Stepwise changes to a minibinder against a Bacteroidales DUF3467 domain-containing protein

Target sequence: MDNNDNKKQLNFELKPEIAQGTYSNLAIISHSRSEFIIDFAAMLPGLPKPEVRSRIVMTPEHCKRLLGALTDNISRYEAQFGPISLDSPEQKNTFNLGDFAPNGTKS

Starting binder sequence: SSEVYERMKDALEEWFEEFAKEVGGGEVTPEDVKRYMREFLELARKNGITIVFPAKADNEEDAKRMYEKLLQLIAFFLDLTVEEIKEIIRAQ

Structure prediction before any mutation:
């Protein structure tokens, strides 16, 4: 009998090297049929070039669920702390860089 | 995937050639910087890449920071350094 007496439950362990977190101010998103890939990078002024610091690979289903969860979490944040300001300029010239949407209305 | 990055690199080389001529040949306004960033992001999107980063270009100081970020993005996808990108632009 090894030391596996508590293996009946899912354990979420946060290793020390992960707990300190990874700073990222740039995300590069792409996909294939079977997976979404999010490359988190850091971009700082004067760097020779940005560096990808973490690559996260997930199924399309999980990515879609993540989007929903993020949306809900952001809504709760804004209800408590006020709107998150993304871009103040002509707000309208309609193309917020983070708000670029495809023509996704089909039916 | 590396296939998507290669596709982006190929498309960007073509776009960068025209970009470098425009920027090297004249003054760059905040409106120009906004247009270049939109073109870059649309090129990425057409090649299967969506980029999320903070951007704000309401004045010349913001536009200057956005321009630096654009050069870093170009350098990243072309596998060059920002200094190499700047040298190519100055040679125009």
């Amino acid at each position: 009998m090894d030391n596996n007496d508590n293996k009946k439950q899912l354990n979420f362990e946060l290793k020390p090297e992960i707990a300190q977190g990874t700073y990222s101010n740039l995300a590069i998103i792409s996909h294939s049929r079977s997976e979404f890939i999010i490359d988190f990078a850091a971009m700082l002024p004067g760097l020779p070039k940005p560096e990808v610091r973490s690559r996260i690979v997930m199924t399309p289903e999980h990515c879609k669920r993540l989007l929903g969860a993020l949306t809900d979490n952001i809504s709760r944040y804004e209800a408590q702390f006020g709107p998150i300001s993304l871009d103040s300029p002509e707000q309208k010239n309609t193309f917020n860089l983070g708000d670029f949407a495809p023509n996704g209305t089909k039916s | 995937s590396s296939e998507v990055y290669e596709r982006m690199k190929d498309a960007l080389e073509e776009w960068f050639e025209e970009f470098a001529k425009e920027v090297g040949g004249g003054e760059v306004t905040p409106e120009d910087v906004k247009r270049y960033m939109r073109e870059f992001l649309e090129l990425a999107r057409k090649n299967g890449i969506t980029i999320v980063f903070p951007a704000k270009a309401d004045n010349e100081e913001d536009a200057k920071r956005m321009y630096e970020k654009l050069l870093q993005l170009i350098a990243f996808f072309l596998d060059l350094t920002v200094e190499e990108i700047k040298e190519i632009i100055r040679a125009q």

All structures and effects on binding reported here came from computation, not experiment.

Step 1. The binder received p.Glu42Tyr/p.Lys69Tyr. In helix 2, Glu42 had no stable contact; in helix 3, Lys69 lay against target Met43. In silico, affinity was essentially unaltered, and the starting design remained the baseline. Tyr42 made no stable contact either, while Tyr69 still met target Met43, suggesting that this contact did not require a charge.

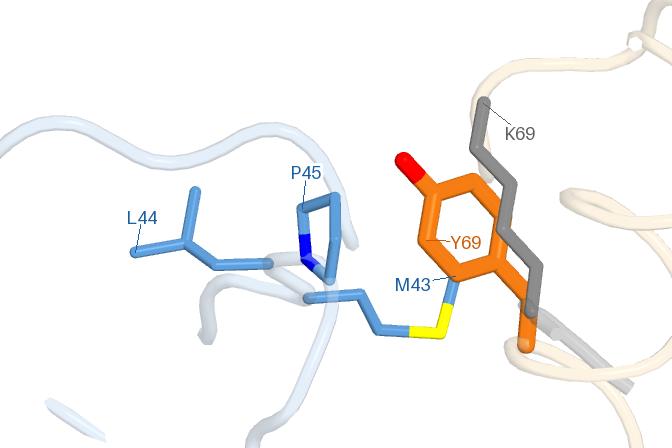
Binder p.Lys69Tyr near target Met43, Leu44 and Pro45, with the old side chain gray, the new one orange and target residues blue. In every panel, a dashed line is a polar contact in that particular model; some don't hold up in repeat predictions, and the text doesn't count them.

Step 2. p.Tyr5Val/p.Leu73Ser replaced helix 1 Tyr5, which touched target Ile28 and hydrogen-bonded to target Asp39, and helix 3 Leu73, which touched target Leu26 and Met43. Predicted binding trailed the baseline by a wide margin. Val5 lost both contacts, and Ser73 only grazed target Met43. The shorter side chains probably left this hydrophobic surface poorly covered.

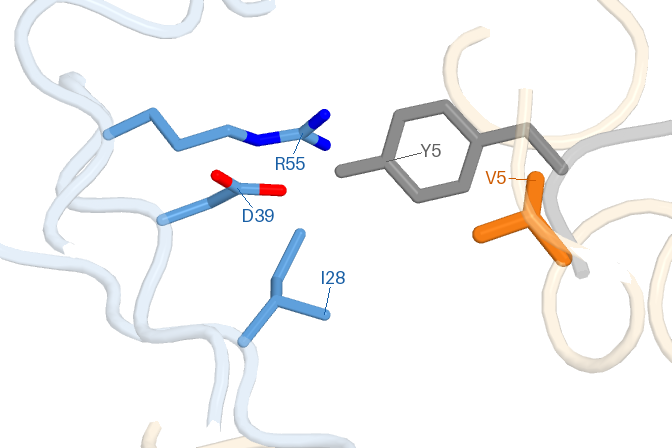
Binder p.Tyr5Val with target Ile28, Asp39 and Arg55.

Step 3. p.Tyr5Asn/p.Ala75Trp altered Tyr5 again, along with helix 3 Ala75, which brushed target Lys49. Modelled binding strength shrank sharply. Asn5 held no contact. Trp75 pressed against target Leu47, Pro48 and Lys49, but binder Thr81 and Val82 lost their packing and backbone hydrogen bond, respectively, with target Pro48. The bulky indole may have pried this loop away, compounding the loss of Tyr5.

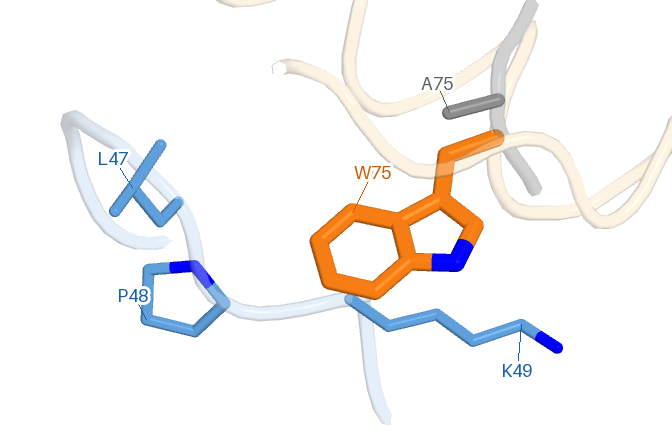
Binder p.Ala75Trp with target Leu47, Pro48 and Lys49, the old binder superposed on the new pose.

Step 4. In p.Met37Val/p.Ile51Phe, helix 2 Met37 had lacked stable contacts, and strand residue Ile51 had grazed target Leu26 and Ala27. The pair was judged neutral for predicted binding. Val37 reached target Phe100, and Phe51 settled against target Leu26 and Ile28. Binder Phe77 left target Ile28, so one aromatic contact may simply have replaced another.

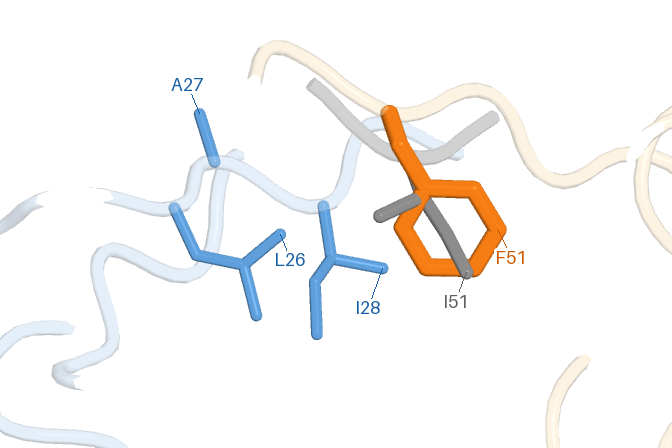
Binder p.Ile51Phe with target Leu26, Ala27 and Ile28.

Step 5. The binder was changed by p.Val52Ala/p.Ala55Leu. Its strand residue Val52 had met target Ala27 through both packing and a backbone hydrogen bond; its loop residue Ala55 had brushed target Asp87. No net effect on computed binding followed. Ala52 lost the packing but kept the bond, and Leu55 only skimmed target Glu90. Backbone pairing apparently mattered more than side-chain size at position 52.

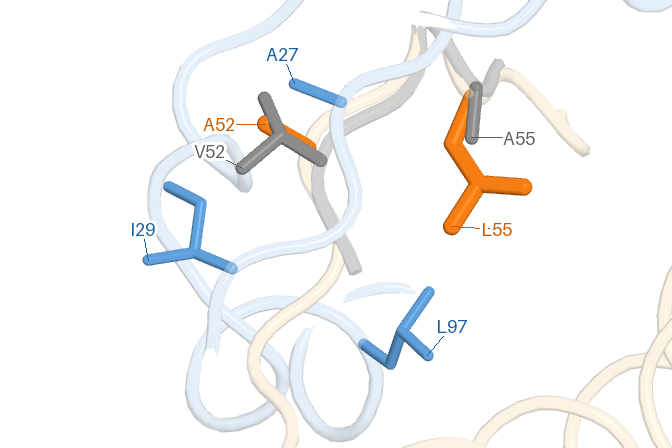
Binder p.Val52Ala/p.Ala55Leu with target Ala27, Ile29 and Leu97.

Step 6. p.Phe53Tyr/p.Phe77Ile/p.Asp79Lys affected Phe53, resting on target Leu26; Phe77, resting on target Ile28; and Asp79, salt-bridged to target Lys49. The set was predicted to be affinity-reducing. Tyr53 and Ile77 made no stable contacts, and Lys79 placed a positive charge near target Lys49. Lost hydrophobic packing, repulsion or both could have been responsible.

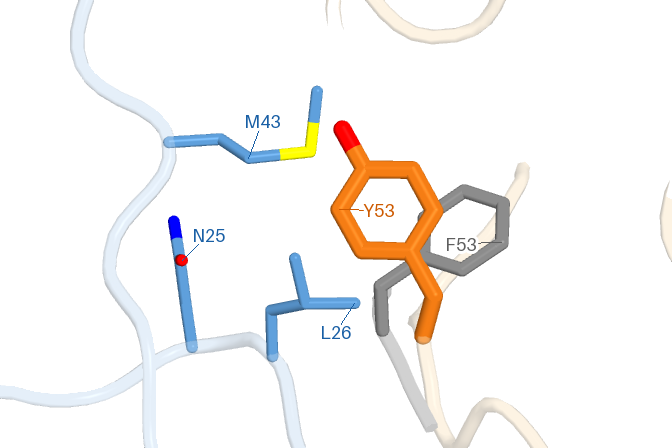
Binder p.Phe53Tyr with target Asn25, Leu26 and Met43, the old binder superposed on the new pose.

Step 7. p.Arg38Lys/p.Thr81Asp replaced helix 2 Arg38, without a stable contact, and loop residue Thr81, which lay against target Pro48. In silico, affinity rose, and this variant became the baseline. Lys38 brushed target Phe100, and Asp81 stayed against target Pro48. The pose shifted, packing binder Lys56 against target Ser88 and binder Val82 against target Pro48. An acid near target Lys49 plausibly helped, although neither change was tested alone.

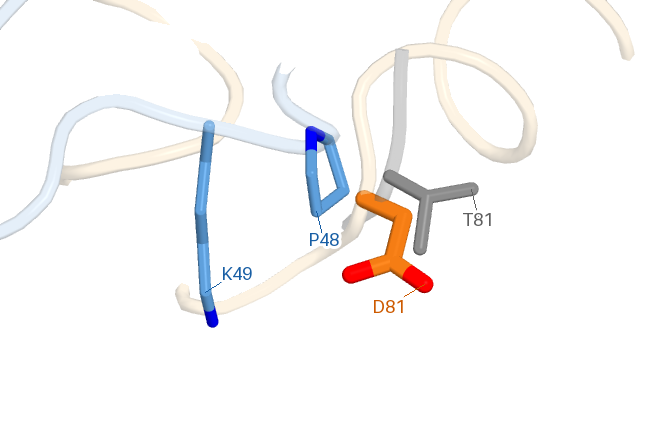
Binder p.Thr81Asp with target Pro48 and Lys49.

Step 8. p.Lys38Arg/p.Leu41Phe/p.Leu80His involved Lys38 and Leu41, which respectively brushed and packed against target Phe100, and Leu80, at the fringe of target Pro48 and Lys49. Predicted binding resembled that of the baseline. Both contacts with target Phe100 disappeared, binder Glu60 gained one, and His80 remained peripheral. Because restoring Arg38 carried no evident cost here, Asp81 seemed the likelier contributor in step 7.

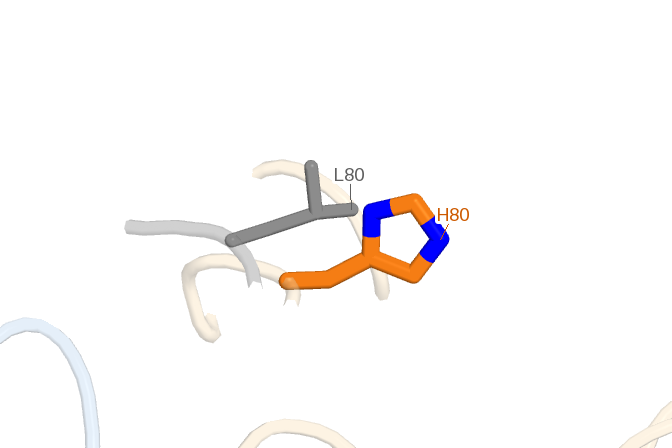
Binder p.Leu80His, with no target residue close enough to be drawn.

Step 9. Before p.Lys34Tyr/p.Phe53Met/p.Lys69Asn, binder Lys34 touched target Phe95, Phe53 touched target Leu26, and Lys69 touched target Met43. Modelled binding strength grew, and all three changes entered the baseline. Tyr34 had no stable contact, Met53 lightly touched target Asn25, Leu26 and Met43, and Asn69 stayed on target Met43. In the shifted pose, the binder's Leu80 backbone gained a hydrogen bond to target Lys49. That bond may have helped, but the substituted residues' own contacts did not explain the gain.

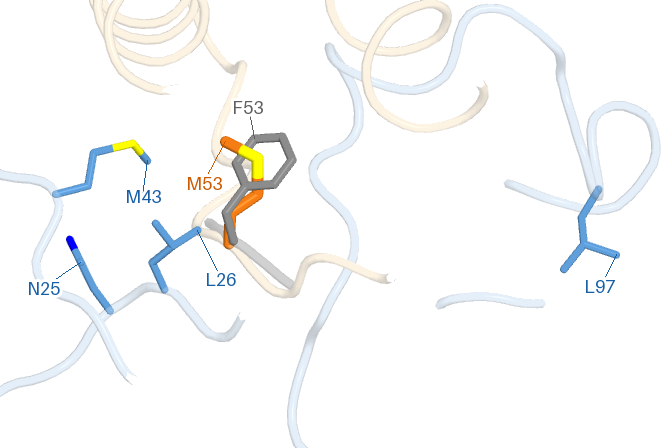
Binder p.Phe53Met with target Asn25, Leu26, Met43 and Leu97.

Step 10. p.Gly48Asn/p.Gln72Glu altered loop residue Gly48, which skimmed target Ile29, Ser30 and His31, and helix 3 Gln72, which touched target Met43, Leu47 and Pro50 and hydrogen-bonded to the target's Leu44 backbone. The pair was judged a heavy loser for predicted binding. Asn48 met target His31, while Glu72 lost the hydrogen bond and the target Leu47 contact; the binder's Leu80 bond also vanished. Unlike an amide, a carboxylate cannot donate a hydrogen to a backbone carbonyl, which may explain part of the decline.

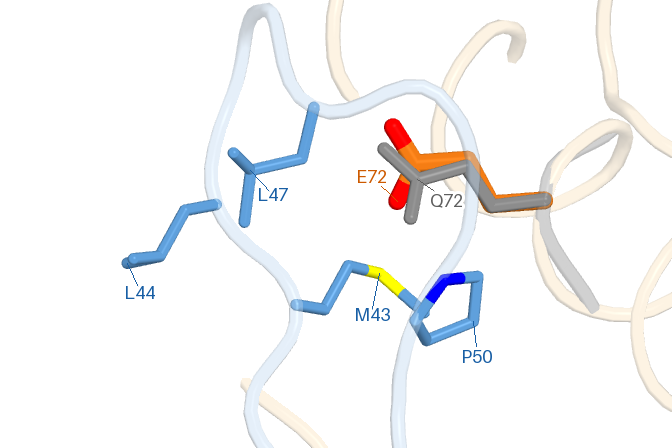
Binder p.Gln72Glu with target Met43, Leu44, Leu47 and Pro50, the old binder superposed on the new pose.

Step 11. The binder was changed by p.Gly48Leu/p.Gln72Val/p.Phe76Trp, affecting the same two positions plus helix 3 Phe76, which lay against target Ile28, Pro50 and Val52. Severe impairment of computed binding followed. Leu48 remained marginal and Trp76 kept the same partners, but Val72 lacked the bond to target Leu44. Binder residues 80–82 also lost contacts with target Pro48 and Lys49. Gln72 may have anchored this target loop, though crowding by the other changes was not excluded.

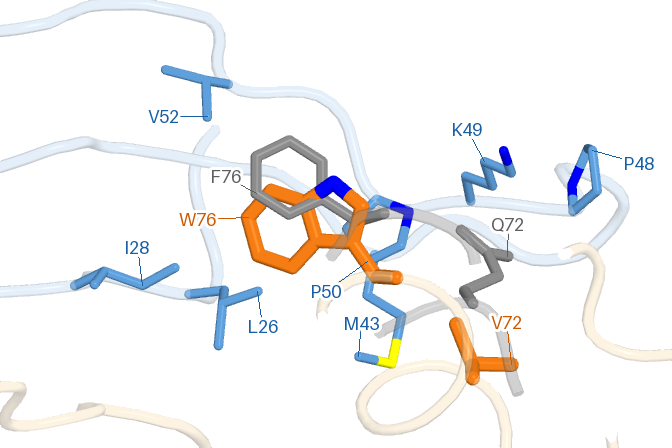
Binder p.Gln72Val/p.Phe76Trp with target Ile28, Met43, Pro50, Val52 and nearby residues.

Step 12. p.Ala55Ile/p.Asp58Asn concerned two loop residues: Ala55, by then without a stable contact, and Asp58, hydrogen-bonded to target Ser88. The pair was predicted to be affinity-neutral. Ile55 found no partner, and Asn58 only grazed target Glu90, suggesting that the hydrogen bond contributed little.

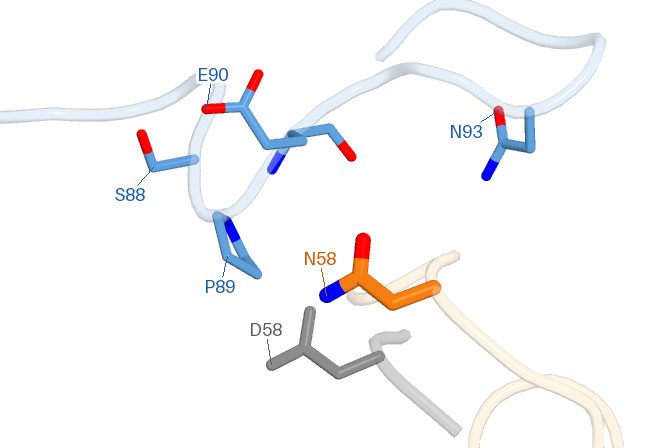
Binder p.Asp58Asn with target Ser88, Pro89, Glu90 and Asn93.

Step 13. p.Val52Leu/p.Pro54Asp/p.Asp79Glu replaced Val52, paired with target Ala27; Pro54, against target Asn25; and Asp79, salt-bridged to target Lys49. In silico, affinity stayed about level. Leu52 preserved the pairing and packing, Asp54 and Glu79 retained only slight contacts, and binder Met53 settled onto target Leu26. The salt bridge appeared dispensable, perhaps because binder Asp81 offered another acid nearby.

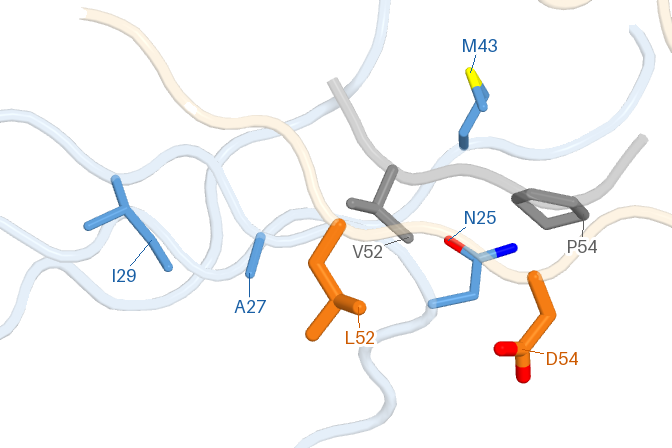
Binder p.Val52Leu/p.Pro54Asp with target Asn25, Ala27, Ile29 and Met43.

Step 14. p.Asp58Leu/p.Asp79Tyr/p.Asp81Tyr exchanged three aspartates. Asp58 had bonded to target Ser88, Asp79 and Asp81 both formed salt bridges with target Lys49, and Asp81 also touched target Pro48. Predicted binding fell far behind the baseline. Leu58 and Tyr79 made only glancing contacts, while Tyr81 lay against target Pro48 and Lys49. Since other changes at position 58 were tolerated, removing both acids beside the lysine was the likelier cause.

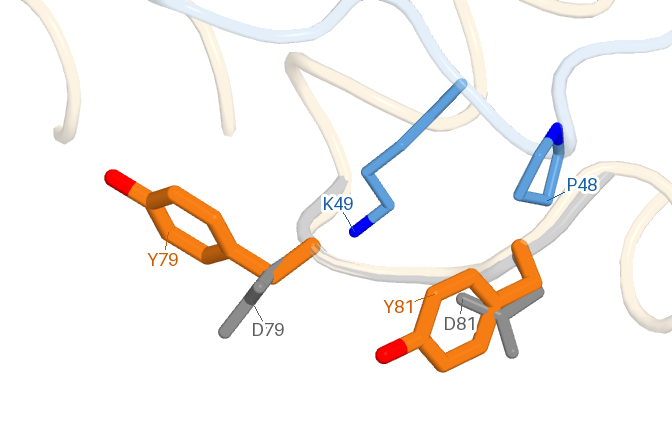
Binder p.Asp79Tyr/p.Asp81Tyr with target Pro48 and Lys49, the old binder superposed on the new pose.

Step 15. Before p.Ala55Lys/p.Asp58Arg/p.Asn69Tyr, binder Ala55 had no stable partner, Asp58 bonded to target Ser88, and Asn69 touched target Met43. Modelled binding strength persisted at about the baseline level. Lys55 brushed target Ser85 and Asp87, Arg58 formed a salt bridge with target Asp87, and Tyr69 stayed on target Met43. The new bridge may merely have offset the lost hydrogen bond.

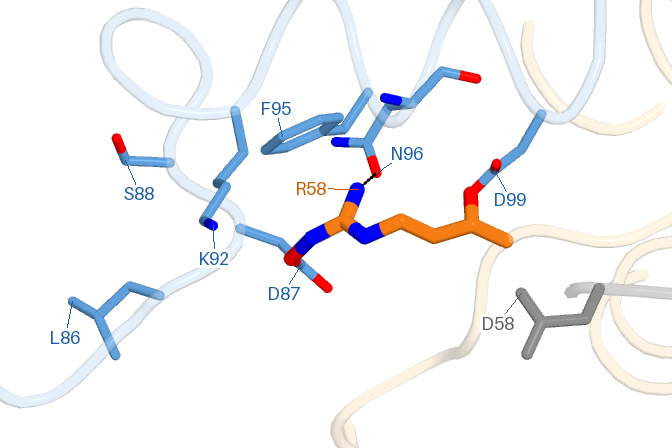
Binder p.Asp58Arg with target Asp87, Ser88 and nearby residues.

Step 16. p.Ser1Leu/p.Ile49Leu/p.Asp58His altered Ser1, which grazed target Ser30 and Ile37; Ile49, which grazed target Ile28, Ile29 and Ser30; and Asp58, bonded to target Ser88. The set was judged neutral for predicted binding. Leu1 had no stable contact, Leu49 packed against target Ile28, His58 met target Asp87, and binder Val4 left target Ser30. Small gains and losses probably cancelled.

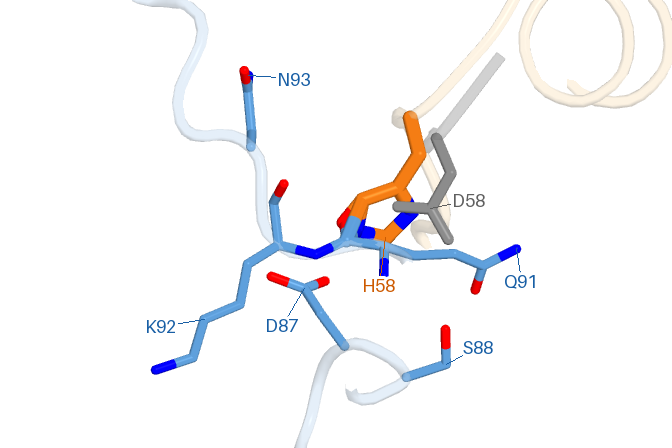
Binder p.Asp58His with target Asp87, Ser88, Gln91, Lys92 and Asn93, the old binder superposed on the new pose.

Step 17. The binder was changed by p.Ser1Phe/p.Gly48Gln/p.Ala75Glu. The old residues had lightly touched target Ser30 and Ile37, target residues 29–31, and target Pro48 and Lys49, respectively. A large impairment of computed binding followed. Phe1 met target Glu35 and Ile37, Gln48 hydrogen-bonded to target His31, and Glu75 lay against target Lys49. However, binder Asp81 lost its packing and Val82 its backbone bond with target Pro48. As in step 3, enlarging residue 75 may have displaced this loop; losing Gly48 could also have contributed.

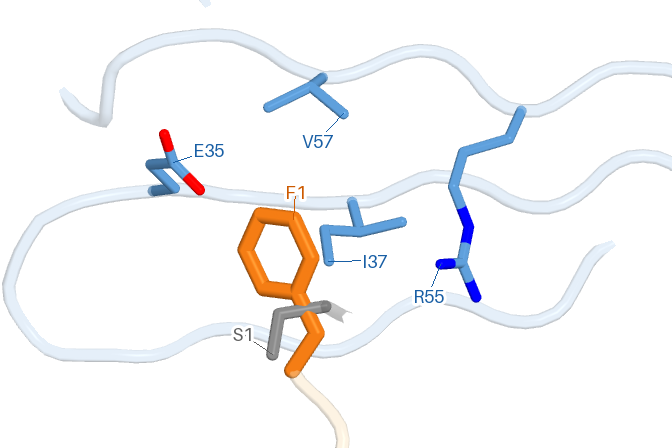
Binder p.Ser1Phe with target Glu35, Ile37, Arg55 and Val57.

Step 18. p.Glu6Arg/p.Thr29Ser affected a helix 1 residue and a loop residue, neither in stable contact with the target. The pair was predicted to be affinity-neutral. Neither replacement gained a contact, consistent with both positions lying outside the interface.

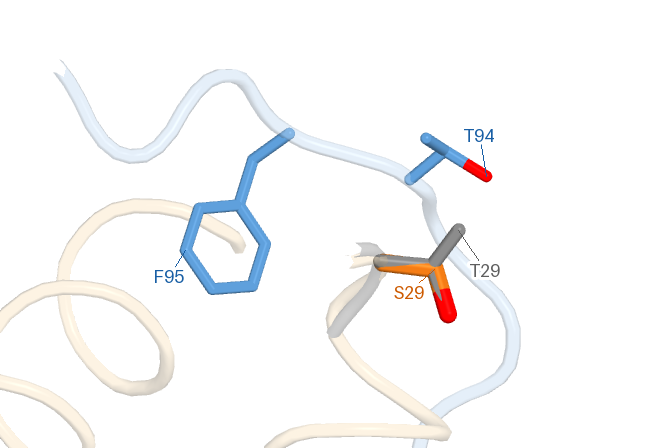
Binder p.Thr29Ser with target Thr94 and Phe95, the old binder superposed on the new pose.

Step 19. p.Lys56Gly/p.Ala75Asp replaced loop residue Lys56, which brushed target Gln91, and Ala75, which brushed target Pro48 and Lys49. In silico, affinity dropped steeply. Gly56 had no stable contact. Asp75 lay against target Lys49 without forming a salt bridge, and the same Asp81 packing and Val82 bond to target Pro48 were lost. This recurrence suggested that position 75 had little room, even for a complementary charge.

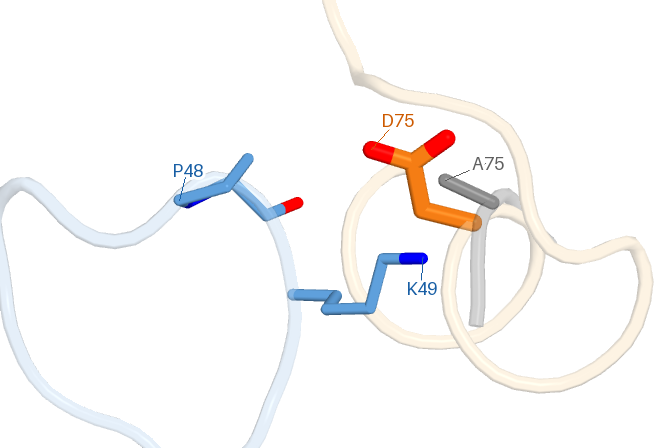
Binder p.Ala75Asp with target Pro48 and Lys49, the old binder superposed on the new pose.

The best design was that of step 9, carrying p.Lys34Tyr/p.Arg38Lys/p.Phe53Met/p.Lys69Asn/p.Thr81Asp. Its predicted binding far exceeded that of the starting design, and its interface was modelled with confidence.

Final binder sequence: SSEVYERMKDALEEWFEEFAKEVGGGEVTPEDVYRYMKEFLELARKNGITIVMPAKADNEEDAKRMYENLLQLIAFFLDLDVEEIKEIIRAQ

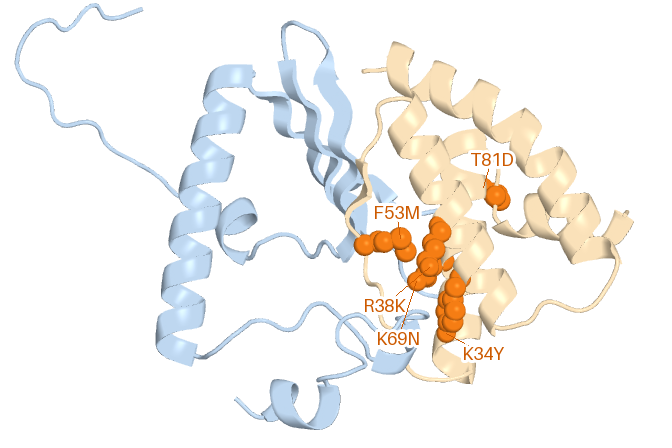
The final complex, with the target pale blue, the binder pale orange and side chains differing from the start shown as orange spheres.

The predictions favored three features, although changes were always tested in combination. The first was backbone pairing of binder Thr50 and Val52 with target Ile29 and Ala27, with Ala or Leu also acceptable at position 52. The second was large hydrophobic side chains over target Leu26, Ile28, Met43 and Pro50, supplied by binder Tyr5, Leu73, Phe76 and Phe77, with the tyrosine also bonding to target Asp39. The third was a close fit to the target loop spanning residues 44–50: an amide at binder position 72 for the target's Leu44 backbone, a small alanine at 75, acidic side chains at 79 and 81 for target Lys49, and a backbone bond from Val82 to target Pro48.

Binder positions 55, 58 and 69 accepted varied chemistry. The predictions disfavored variants that shortened Tyr5 or Leu73, replaced Gln72, enlarged Ala75 or removed both acids near target Lys49. Every variant lacking binder Gly48 also fared poorly, but each carried another suspect change.